Mutations in an antibody Fv modelled against a UPF0033 domain-containing protein

The starting design was an antibody Fv modelled with both chains against a UPF0033 domain-containing protein from Alphaproteobacteria. All structures and binding outcomes described here were computed, not measured. Residues are numbered sequentially along each chain, without an antibody numbering scheme.

Target, possibly one domain of the protein: MRDDVEDDADSWRADRTLDARGLACPLPVLKARKWLVTMSAGETLLVEATDPMAAIDIPHLCQQDCHRLVRQERSADPGRPLLRFLIERGATAQPV

Starting design: VH: QVQLVQSGAEVKKPGASVKLSCKASGYTFSDYYINWVRQAPGQGLEWIGRIRASKGIISYAQKFQGRATLTADESTSTAYMELSSLRSEDTAVYFCARAVSITNSQAFGYWGQGTLVTVSS VL: DIQMTQSPSSLSASVGDRVTITCRASQSVEDQLNWYQQKPGKAPKLLIYAASNLESGVPSRFSGSGSGTDFTLTISSLQPEDFATYYCQQGWDRFITFGQGTKVEIK

This is the structural model for those sequences.
């Protein structure tokens, strides 16, 4: 039994994490957009969600707002599917 | 354990530049932001900017954009802050700080001892 | 920039008193609000992160609450070592800002 460690693989390490588990469409994508606005270009956001619509909405957000979807995965845990998205914040208007 | 050790006090004249150092140990230097925060005598804390070496991500507070320059040397695990065109209002203690964790990057759990910079004519 | 306003600016209290300090953000910072203690000549020390999480090694008499724009730091029974200046800081936006500080003095 794991004691106190959530051993994320190095490939899922992110600058910020949005826990959107249990949230229904469209909340995961709306929150992801809100969080990404507060971040610097090149930073990464891990989004965790359980609503299967996130698998459509999050990639679409990345295309619309010009972020890079670095990684996407669906957990194999039967009965409790988990979706993970690693998003790299894209460039926006140049800094003043 | 995590330590941030800063360079010694500086005395400068108006118009000069100063370059401060912050040597980090006890963790993987490039994975965490180093933040710079100053405190003028009797005043509160003022954020200057931050740098993360692994992707070269740098942010500056608007007040310091164009005057502050943040750099990092991964081989020596040292962050630097250079402030140009110094004025008497820049007299302050300058701190470096590291985030609590990678994912909680904007809460500062580790602080250097501070470097006093005095700017006087 | 998100302005952080602390209240009160200073207070006097006795050992054993319950002390409450408030912090208001000019816009929502979700739960991304941190509290620091600073003693003269020393670096700030993180007490509370993400509104209510106690940093390791911080005594349990310290607690934080709030979300959005209104936050509170509470010291349930003030001790002699708690006389210091306290700062709130938002960690929501990439442009970090601090409150102006609250000085807690011995009565």
């Amino acid at each position: 039994m794991r004691d106190d460690v959530e051993d994320d693989a190095d490939s899922w390490r992110a600058d910020r994490t949005l826990d959107a588990r249990g949230l229904a469409c469209p909340l995961p994508v709306l929150k992801a957009r809100k969080w990404l606005v507060t971040m610097s270009a090149g930073e990464t956001l891990l989004v965790e969600a359980t609503d299967p619509m996130a698998a459509i909405d999050i990639p679409h957000l990345c295309q619309q707002d010009c972020h890079r979807l670095v990684r996407q995965e669906r957990s194999a845990d039967p009965g409790r599917p988990l979706l993970r998205f690693l998003i790299e914040r894209g460039a926006t208007a140049q800094p003043v | 354990q995590v330590q941030l050790v800063q360079s010694g006090a500086e005395v400068k004249k108006p118009g000069a530049s100063v370059k401060l150092s912050c040597k980090a140990s006890g963790y993987t230097f490039s994975d965490y932001y180093i933040n710079w925060v100053r405190q003028a005598p009797g005043q509160g804390l003022e954020w200057i900017g931050r740098i993360r070496a692994s992707k070269g991500i740098i942010s500056y507070a608007q007040k310091f954009q164009g005057r502050a320059t943040l750099t990092a040397d991964e081989s020596t695990s040292t962050a630097y802050m250079e402030l140009s065109s110094l004025r008497s209002e820049d007299t302050a203690v300058y701190f470096c700080a590291r985030a609590v964790s990678i994912t909680n990057s904007q809460a500062f759990g580790y602080w250097g001892q501070g470097t006093l910079v005095t700017v006087s004519s | 920039d998100i302005q952080m306003t602390q209240s009160p600016s200073s207070l006097s209290a006795s050992v054993g008193d319950r002390v409450t300090i408030t912090c208001r953000a000019s816009q929502s910072v979700e739960d991304q609000l941190n509290w620091y203690q600073q003693k003269p000549g020393k670096a700030p020390k993180l007490l509370i992160y993400a509104a209510s999480n106690l940093e390791s090694g911080v005594p349990s008499r310290f607690s934080g609450s709030g979300s959005g724009t209104d936050f509170t730091l509470t010291i349930s029974s003030l001790q002699p070592e708690d006389f210091a200046t306290y700062y709130c800081q938002q960690g929501w936006d990439r442009f970090i800002t601090f409150g102006q500080g609250t000085k807690v003095e011995i009565k």

The heavy chain lay across target loops and strands, forming salt bridges from Asp31, Arg52 and Arg50 to target Arg13, Asp15 and Glu43, respectively. The light chain met a target helix, with Glu30 pairing with target Lys34 and Trp92 resting against target Lys34, Trp35 and Thr38. Each candidate was made from, and compared with, the best design so far, called the template.

The first candidate changed heavy threonine 103 to glycine. This CDR-H3 threonine had only grazed target residues Ala14 to Thr17. Predicted affinity was higher, and the candidate became the template. Gly103 made similarly faint contact, while heavy Lys55 gained a salt bridge to target Asp15. Removing the branched side chain may have let the loop settle more comfortably.

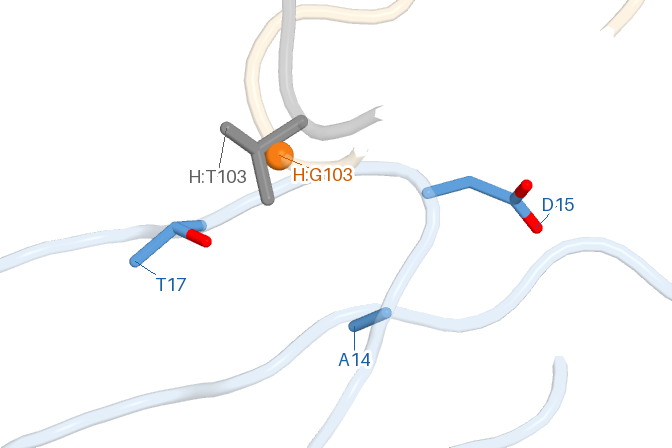
Heavy threonine 103 to glycine near target Ala14, Asp15 and Thr17, with the old side chain gray, the new orange and target residues blue. In every panel, a dashed line is a polar contact in that particular model; a bond that most other predictions lack is treated as absent in the text.

Next came heavy valine 100 to glycine with heavy glycine 103 to serine. Val100 had no steady target contact, and Gly103 only a faint one. The pair scored below the template. Neither replacement did more than brush the target, and lost interactions included the heavy Lys55 salt bridge and a hydrogen bond from heavy Arg50 to target Ser40. Either mutation could have shifted CDR-H3.

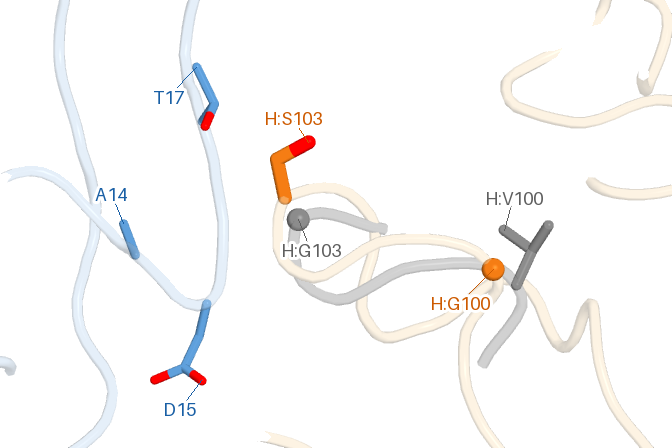
Heavy glycine 103 to serine and valine 100 to glycine, with target Ala14, Asp15 and Thr17.

Heavy lysine 55 to tyrosine replaced a residue that paired with target Asp15 and hydrogen-bonded to the backbone of target Gly42. By the model, this candidate was far less likely to bind. It could not be placed reliably on the target. A rigid, neutral ring presumably could not substitute for a flexible, positively charged side chain here.

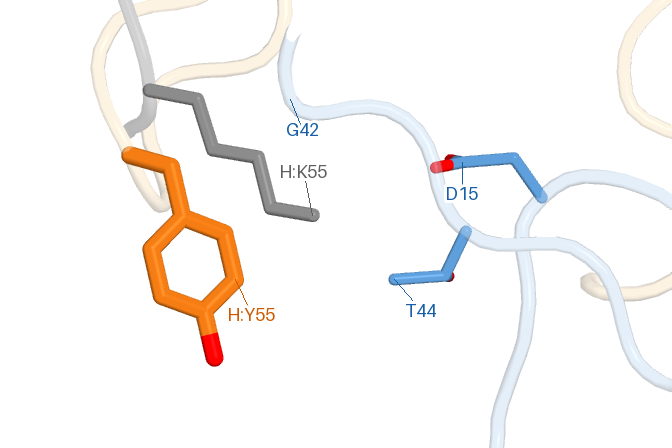
Heavy lysine 55 to tyrosine, with target Asp15, Gly42 and Thr44.

Light glutamine 32 to isoleucine altered a residue that hydrogen-bonded to target Arg16 and lay against target Trp35. Predicted affinity fell. Ile32 hardly reached Trp35, and the same heavy Arg50 and Lys55 interactions disappeared again. The site appeared to suit glutamine's reach and polar tip better than a shorter, branched hydrocarbon.

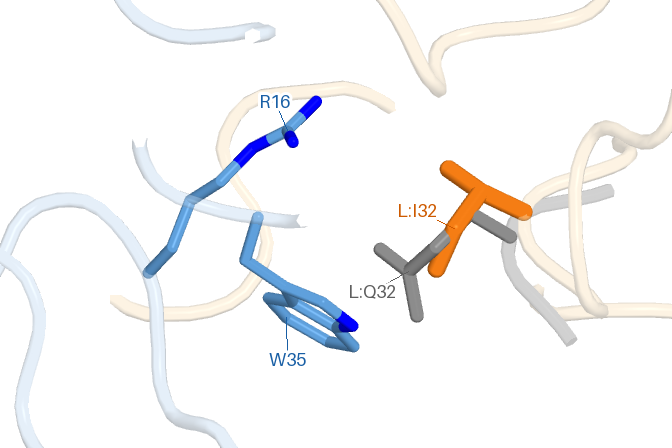
Light glutamine 32 to isoleucine, with target Arg16 and Trp35.

Light glutamate 30 to tryptophan was combined with light tryptophan 92 to threonine. Glu30 had formed salt bridges with target Lys31 and Lys34, while Trp92 covered the helix beside them. The combination was expected to hurt binding severely. No dependable binding arrangement emerged, plausibly because charge pairing and a broad nonpolar surface were removed together.

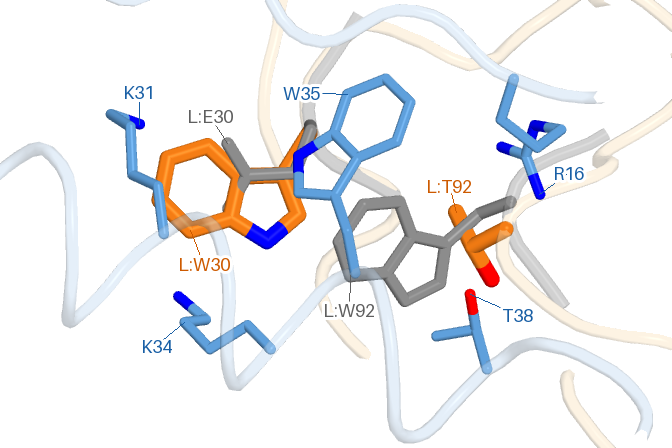
Light tryptophan 92 to threonine and glutamate 30 to tryptophan, overlaid on the template pose with target Arg16, Lys31, Lys34, Trp35 and Thr38.

Another candidate joined heavy tyrosine 33 to phenylalanine with heavy isoleucine 102 to proline. Tyr33 had rested on target Glu43 and hydrogen-bonded to it, and Ile102 had leaned on target Arg13. It scored above the template and replaced it. Both replacements kept their packing partners, although the Tyr33 hydrogen bond, the heavy Lys55 salt bridge and the light Gln32 hydrogen bond were lost. Proline may have stiffened CDR-H3 in a useful shape, but its effect was not separated from phenylalanine's.

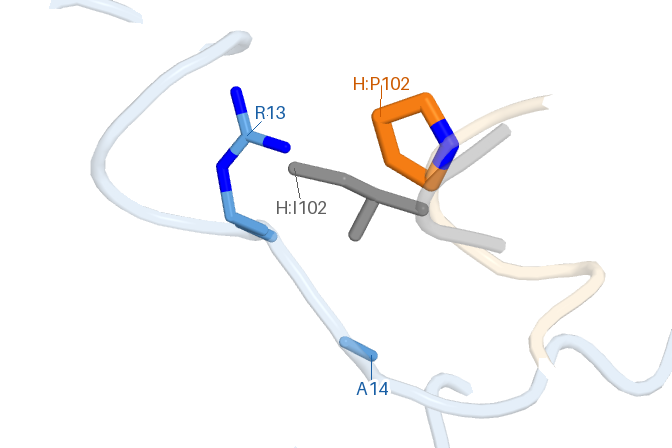
Heavy isoleucine 102 to proline, with target Arg13 and Ala14.

Heavy tyrosine 32 to tryptophan was tested with light arginine 94 to histidine. Tyr32 had skimmed target Arg13, while Arg94 contacted target Ser40 and bonded backbone to backbone with target Thr38. Predicted affinity was essentially unchanged, so the template stayed. Trp32 settled against Arg13, and His94 kept the backbone bond while contacting target Thr38 and Met39. Heavy Asp31, however, came near the like-charged target Asp10, perhaps offsetting the added packing.

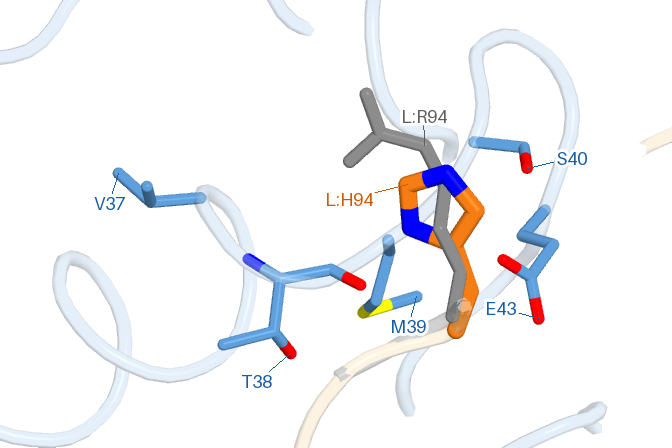
Light arginine 94 to histidine, with target Val37, Thr38, Met39, Ser40 and Glu43.

The next candidate carried heavy aspartate 31 to leucine, heavy serine 105 to glycine and light glycine 91 to serine. Asp31 had paired with target Arg13, Ser105 had hydrogen-bonded to the backbone of target Asp15, and Gly91 had bonded through its backbone to target Arg16. It scored far below the template. Ser91 kept its bond, but Leu31 offered only packing, Gly105 lost hold of Asp15, and light-chain contacts with target Lys31 and Trp35 lapsed. These combined losses probably explained the drop.

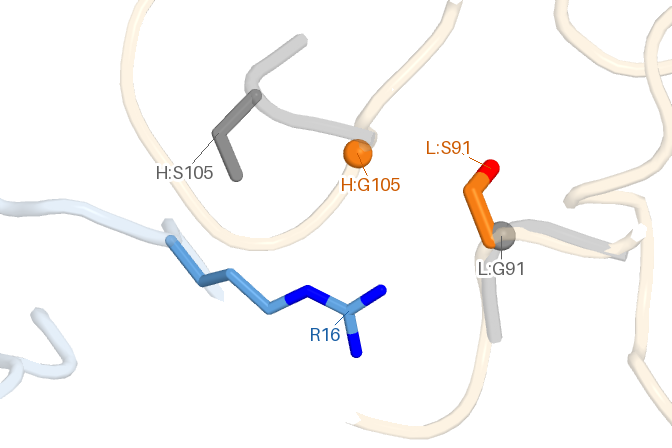
Heavy serine 105 to glycine and light glycine 91 to serine near target Arg16, with the template overlaid on the new pose.

Heavy arginine 52 to lysine, proline 102 to isoleucine and glycine 103 to serine were then applied together. Arg52 had paired with target Asp15 and Pro102 had contacted target Arg13, while Gly103 in this template bonded backbone to backbone with target Ala14 and Thr17. The candidate was less likely to bind, by the model. Lys52 and Ile102 preserved their contacts, but Ser103 lacked the backbone bonds, suggesting a poorer CDR-H3 fit.

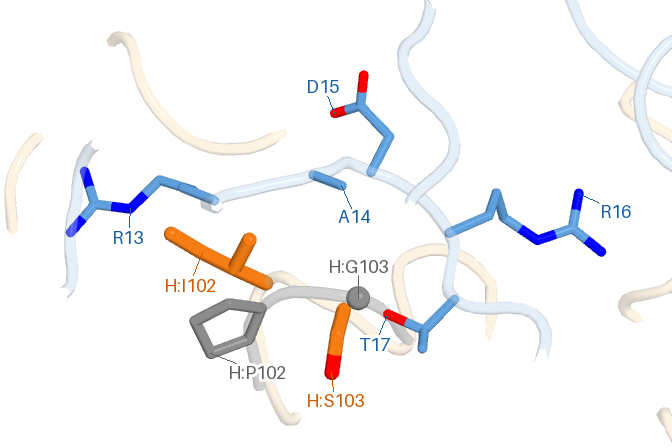
Heavy glycine 103 to serine and proline 102 to isoleucine, with target residues Arg13 to Thr17.

Light tryptophan 92 to leucine was tested alone. Trp92 had covered target Lys34, Trp35 and Thr38, bonding to Thr38 through its backbone. The candidate scored about level with the template and was not adopted. Leu92 retained the Trp35 packing and the backbone bond and added one to target Arg16, while light Glu30 gained a hydrogen bond to Trp35. A smaller hydrophobic residue apparently sufficed.

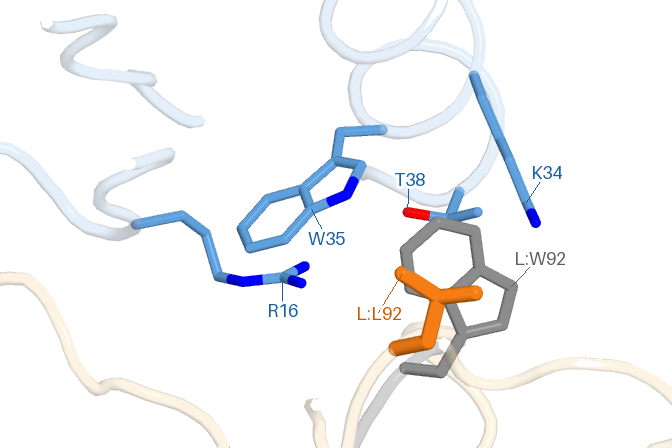
Light tryptophan 92 to leucine, with target Arg16, Lys34, Trp35 and Thr38.

Heavy asparagine 104 to glutamine accompanied light glutamate 30 to tyrosine and light aspartate 93 to glutamine. Glu30 had paired with target Lys31, whereas Asn104 and Asp93 had only brushed target Asp15 and Thr38, respectively. Predicted affinity was lower. The glutamines remained peripheral and Tyr30 merely grazed target Lys34, making the lost salt bridge the likeliest cause.

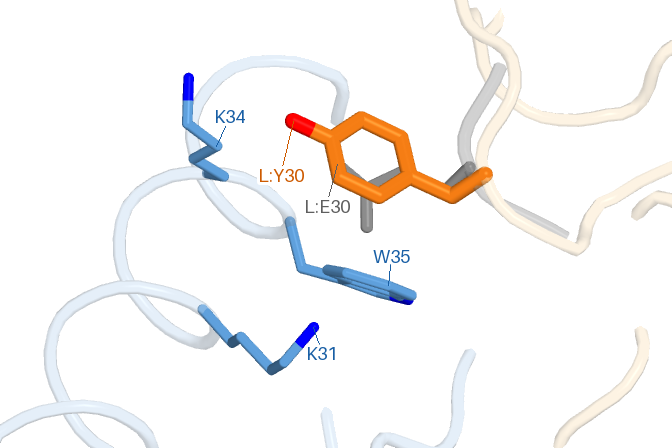
Light glutamate 30 to tyrosine, with target Lys31, Lys34 and Trp35.

Heavy phenylalanine 33 to isoleucine was paired with heavy glycine 103 to leucine. Phe33 had lain against target Glu43, and Gly103 had bonded to the backbone of target Ala14 and Thr17. The model rated binding much less likely. Leu103 kept those bonds and added packing against Ala14, but Ile33 scarcely reached Glu43. Heavy Ser59 lost its bond to target Ser40, and light Arg94 approached the like-charged target Arg89. Loss of the ring or added bulk in CDR-H3 may have displaced the Fv.

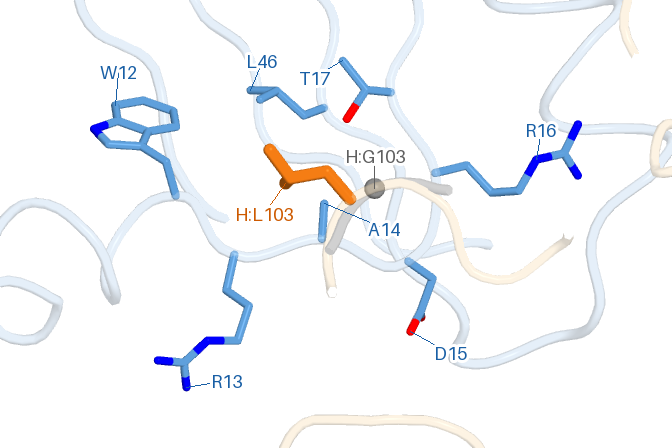
Heavy glycine 103 to leucine, with target residues Trp12 to Thr17 and Leu46.

A further candidate combined heavy aspartate 31 to glutamate, arginine 52 to tyrosine and isoleucine 57 to asparagine. Asp31 and Arg52 had paired with target Arg13 and Asp15, respectively, and Ile57 had covered target Gly42 and Glu43. Predicted affinity dropped sharply. The model found no trustworthy pose, possibly because CDR-H2 had given up both a positive charge and a hydrophobic contact.

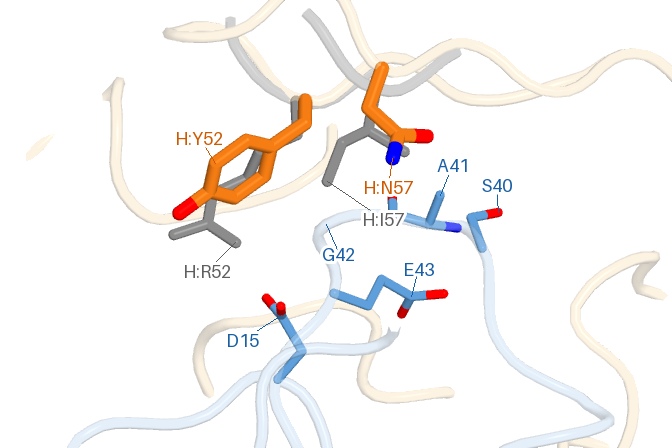
Heavy isoleucine 57 to asparagine and arginine 52 to tyrosine, overlaid on the template pose with target Asp15 and Ser40 to Glu43.

Heavy isoleucine 57 to lysine and proline 102 to glutamate replaced residues that rested against target Gly42 and Glu43 and against target Arg13, respectively. They were expected to hurt binding greatly. The candidate's position on the target was uncertain. Although each new charge complemented a nearby target residue, nonpolar packing may have mattered more at one or both sites.

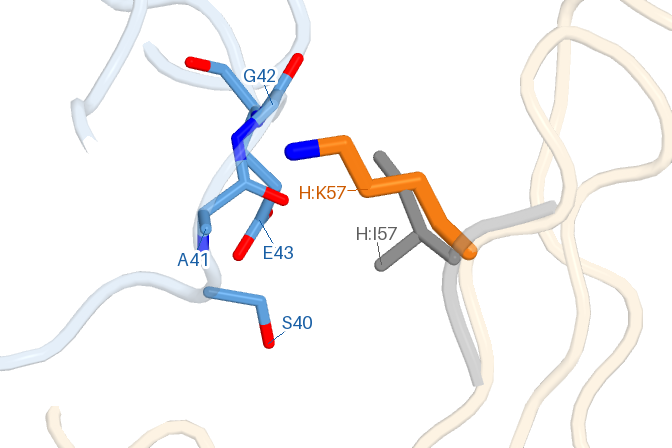
Heavy isoleucine 57 to lysine, overlaid on the template pose with target Ser40, Ala41, Gly42 and Glu43.

Heavy aspartate 31 to glutamate was next tried with light aspartate 93 to serine. Asp31 had paired with target Arg13, and Asp93 had lightly touched target Thr38. Predicted affinity hardly moved, and the template was retained. Glu31 lay against Arg13 without the salt bridge, and Ser93 stayed marginal. That bridge therefore seemed dispensable, which pointed to heavy positions 52 and 57 in the earlier candidate containing Glu31.

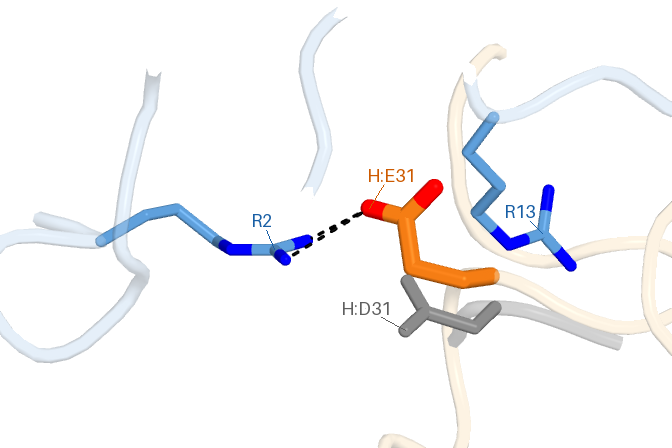
Heavy aspartate 31 to glutamate, with target Arg2 and Arg13.

Heavy arginine 52 to lysine was combined with light glutamate 30 to aspartate and light tryptophan 92 to leucine. Arg52 had paired with target Asp15, Glu30 had paired with target Lys31, and Trp92 had covered the helix. The set was expected to help binding and became the template. Lys52 kept its salt bridge, and Leu92 lay against target Trp35 and Thr38. Asp30 paired with target Lys31 and Lys34 and hydrogen-bonded to Trp35, while light Ser28 gained a bond to Lys34. Leucine alone had been neutral, so it may have made room for this polar network, though no mutation could be credited individually.

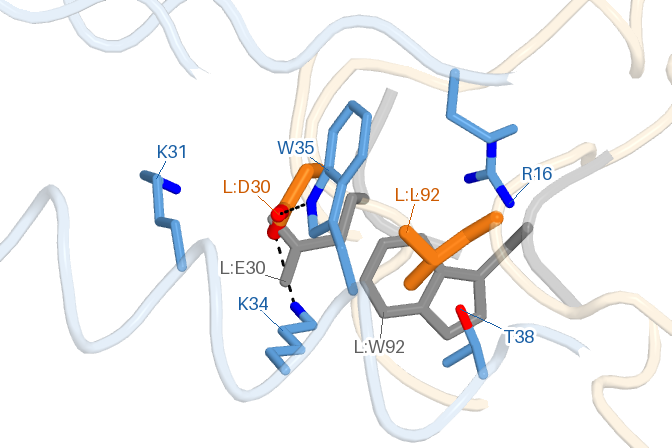
Light tryptophan 92 to leucine and glutamate 30 to aspartate, with target Arg16, Lys31, Lys34, Trp35 and Thr38.

Heavy serine 59 to asparagine was joined by light glycine 91 to aspartate and light arginine 94 to asparagine. Ser59 had hydrogen-bonded to target Ser40, Gly91 to target Arg16, and Arg94 to the backbone of target Thr38 and Met39. The candidate scored well below the template, by a large margin. No reliable complex was obtained, so the cause remained unclear, although larger residues at heavy 59 and light 91 could have crowded the interface.

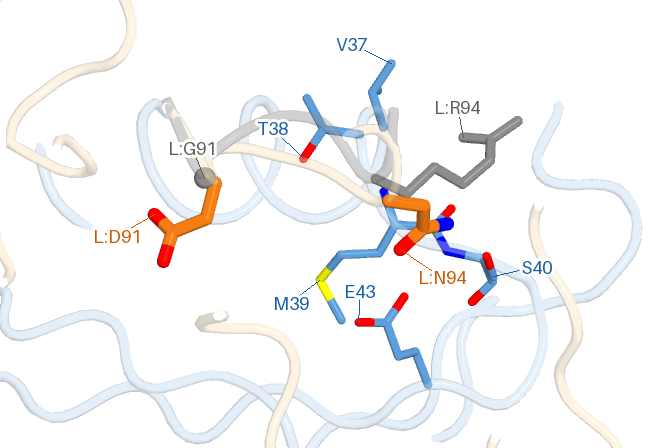
Light arginine 94 to asparagine and glycine 91 to aspartate, overlaid on the template pose with target Val37 to Ser40 and Glu43.

Heavy phenylalanine 33 to tyrosine and proline 102 to isoleucine restored the starting residues at sites contacting target Glu43 and Arg13, respectively. Predicted affinity declined. Tyr33 regained its hydrogen bond to Glu43, and Ile102 still leaned on Arg13. The contacts did not explain the decline, but it agreed with the earlier preference for phenylalanine and proline together.

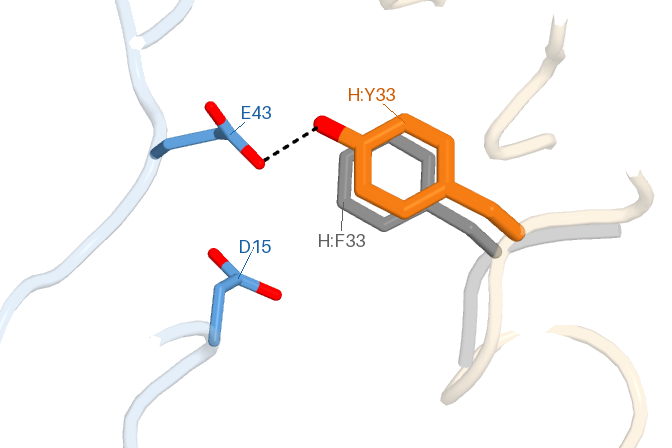
Heavy phenylalanine 33 to tyrosine, with target Asp15 and Glu43.

The best design carried heavy Phe33, Lys52, Pro102 and Gly103 with light Asp30 and Leu92. Its predicted affinity was far higher than that of the starting design, and its interface was modelled with confidence.

Final design: VH: QVQLVQSGAEVKKPGASVKLSCKASGYTFSDYFINWVRQAPGQGLEWIGRIKASKGIISYAQKFQGRATLTADESTSTAYMELSSLRSEDTAVYFCARAVSPGNSQAFGYWGQGTLVTVSS VL: DIQMTQSPSSLSASVGDRVTITCRASQSVDDQLNWYQQKPGKAPKLLIYAASNLESGVPSRFSGSGSGTDFTLTISSLQPEDFATYYCQQGLDRFITFGQGTKVEIK

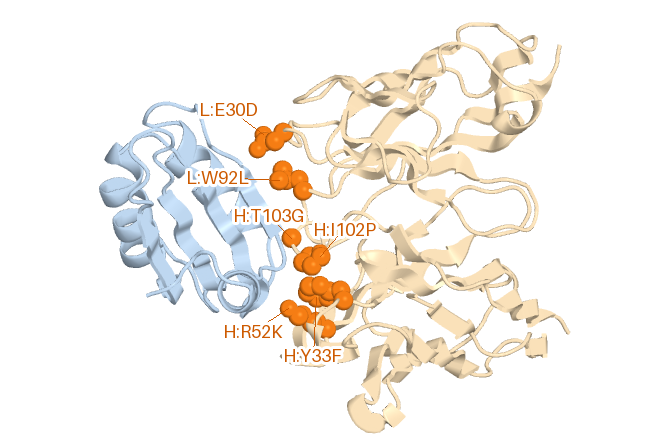
The final complex, with the target pale blue, the binder pale orange and side chains differing from the start as orange spheres.

Against this target, the predictions favored a heavy CDR-H3 with proline at 102, glycine at 103 and serine at 105, fitted closely to target residues Arg13 to Thr17. They favored positive side chains at heavy 52 and 55, near target Asp15 and Gly42, together with phenylalanine at heavy 33 against target Glu43 and isoleucine at heavy 57 against target Gly42. Heavy Arg50 and Ser59 supplied polar contacts around target Ser40. On the helix, the preferred arrangement was a short acid at light 30 facing target Lys31 and Lys34, glutamine at light 32 and a hydrophobic residue at light 92, with backbone bonds from light 91, 92 and 94.

The predictions argued against tyrosine at heavy 55 and isoleucine at light 32, each tested alone. Evidence from combined mutations also disfavored aromatic residues at light 30 or heavy 52, polar or charged residues at heavy 57, and larger residues than glycine at heavy 103. Added contacts alone did not ensure higher predicted affinity.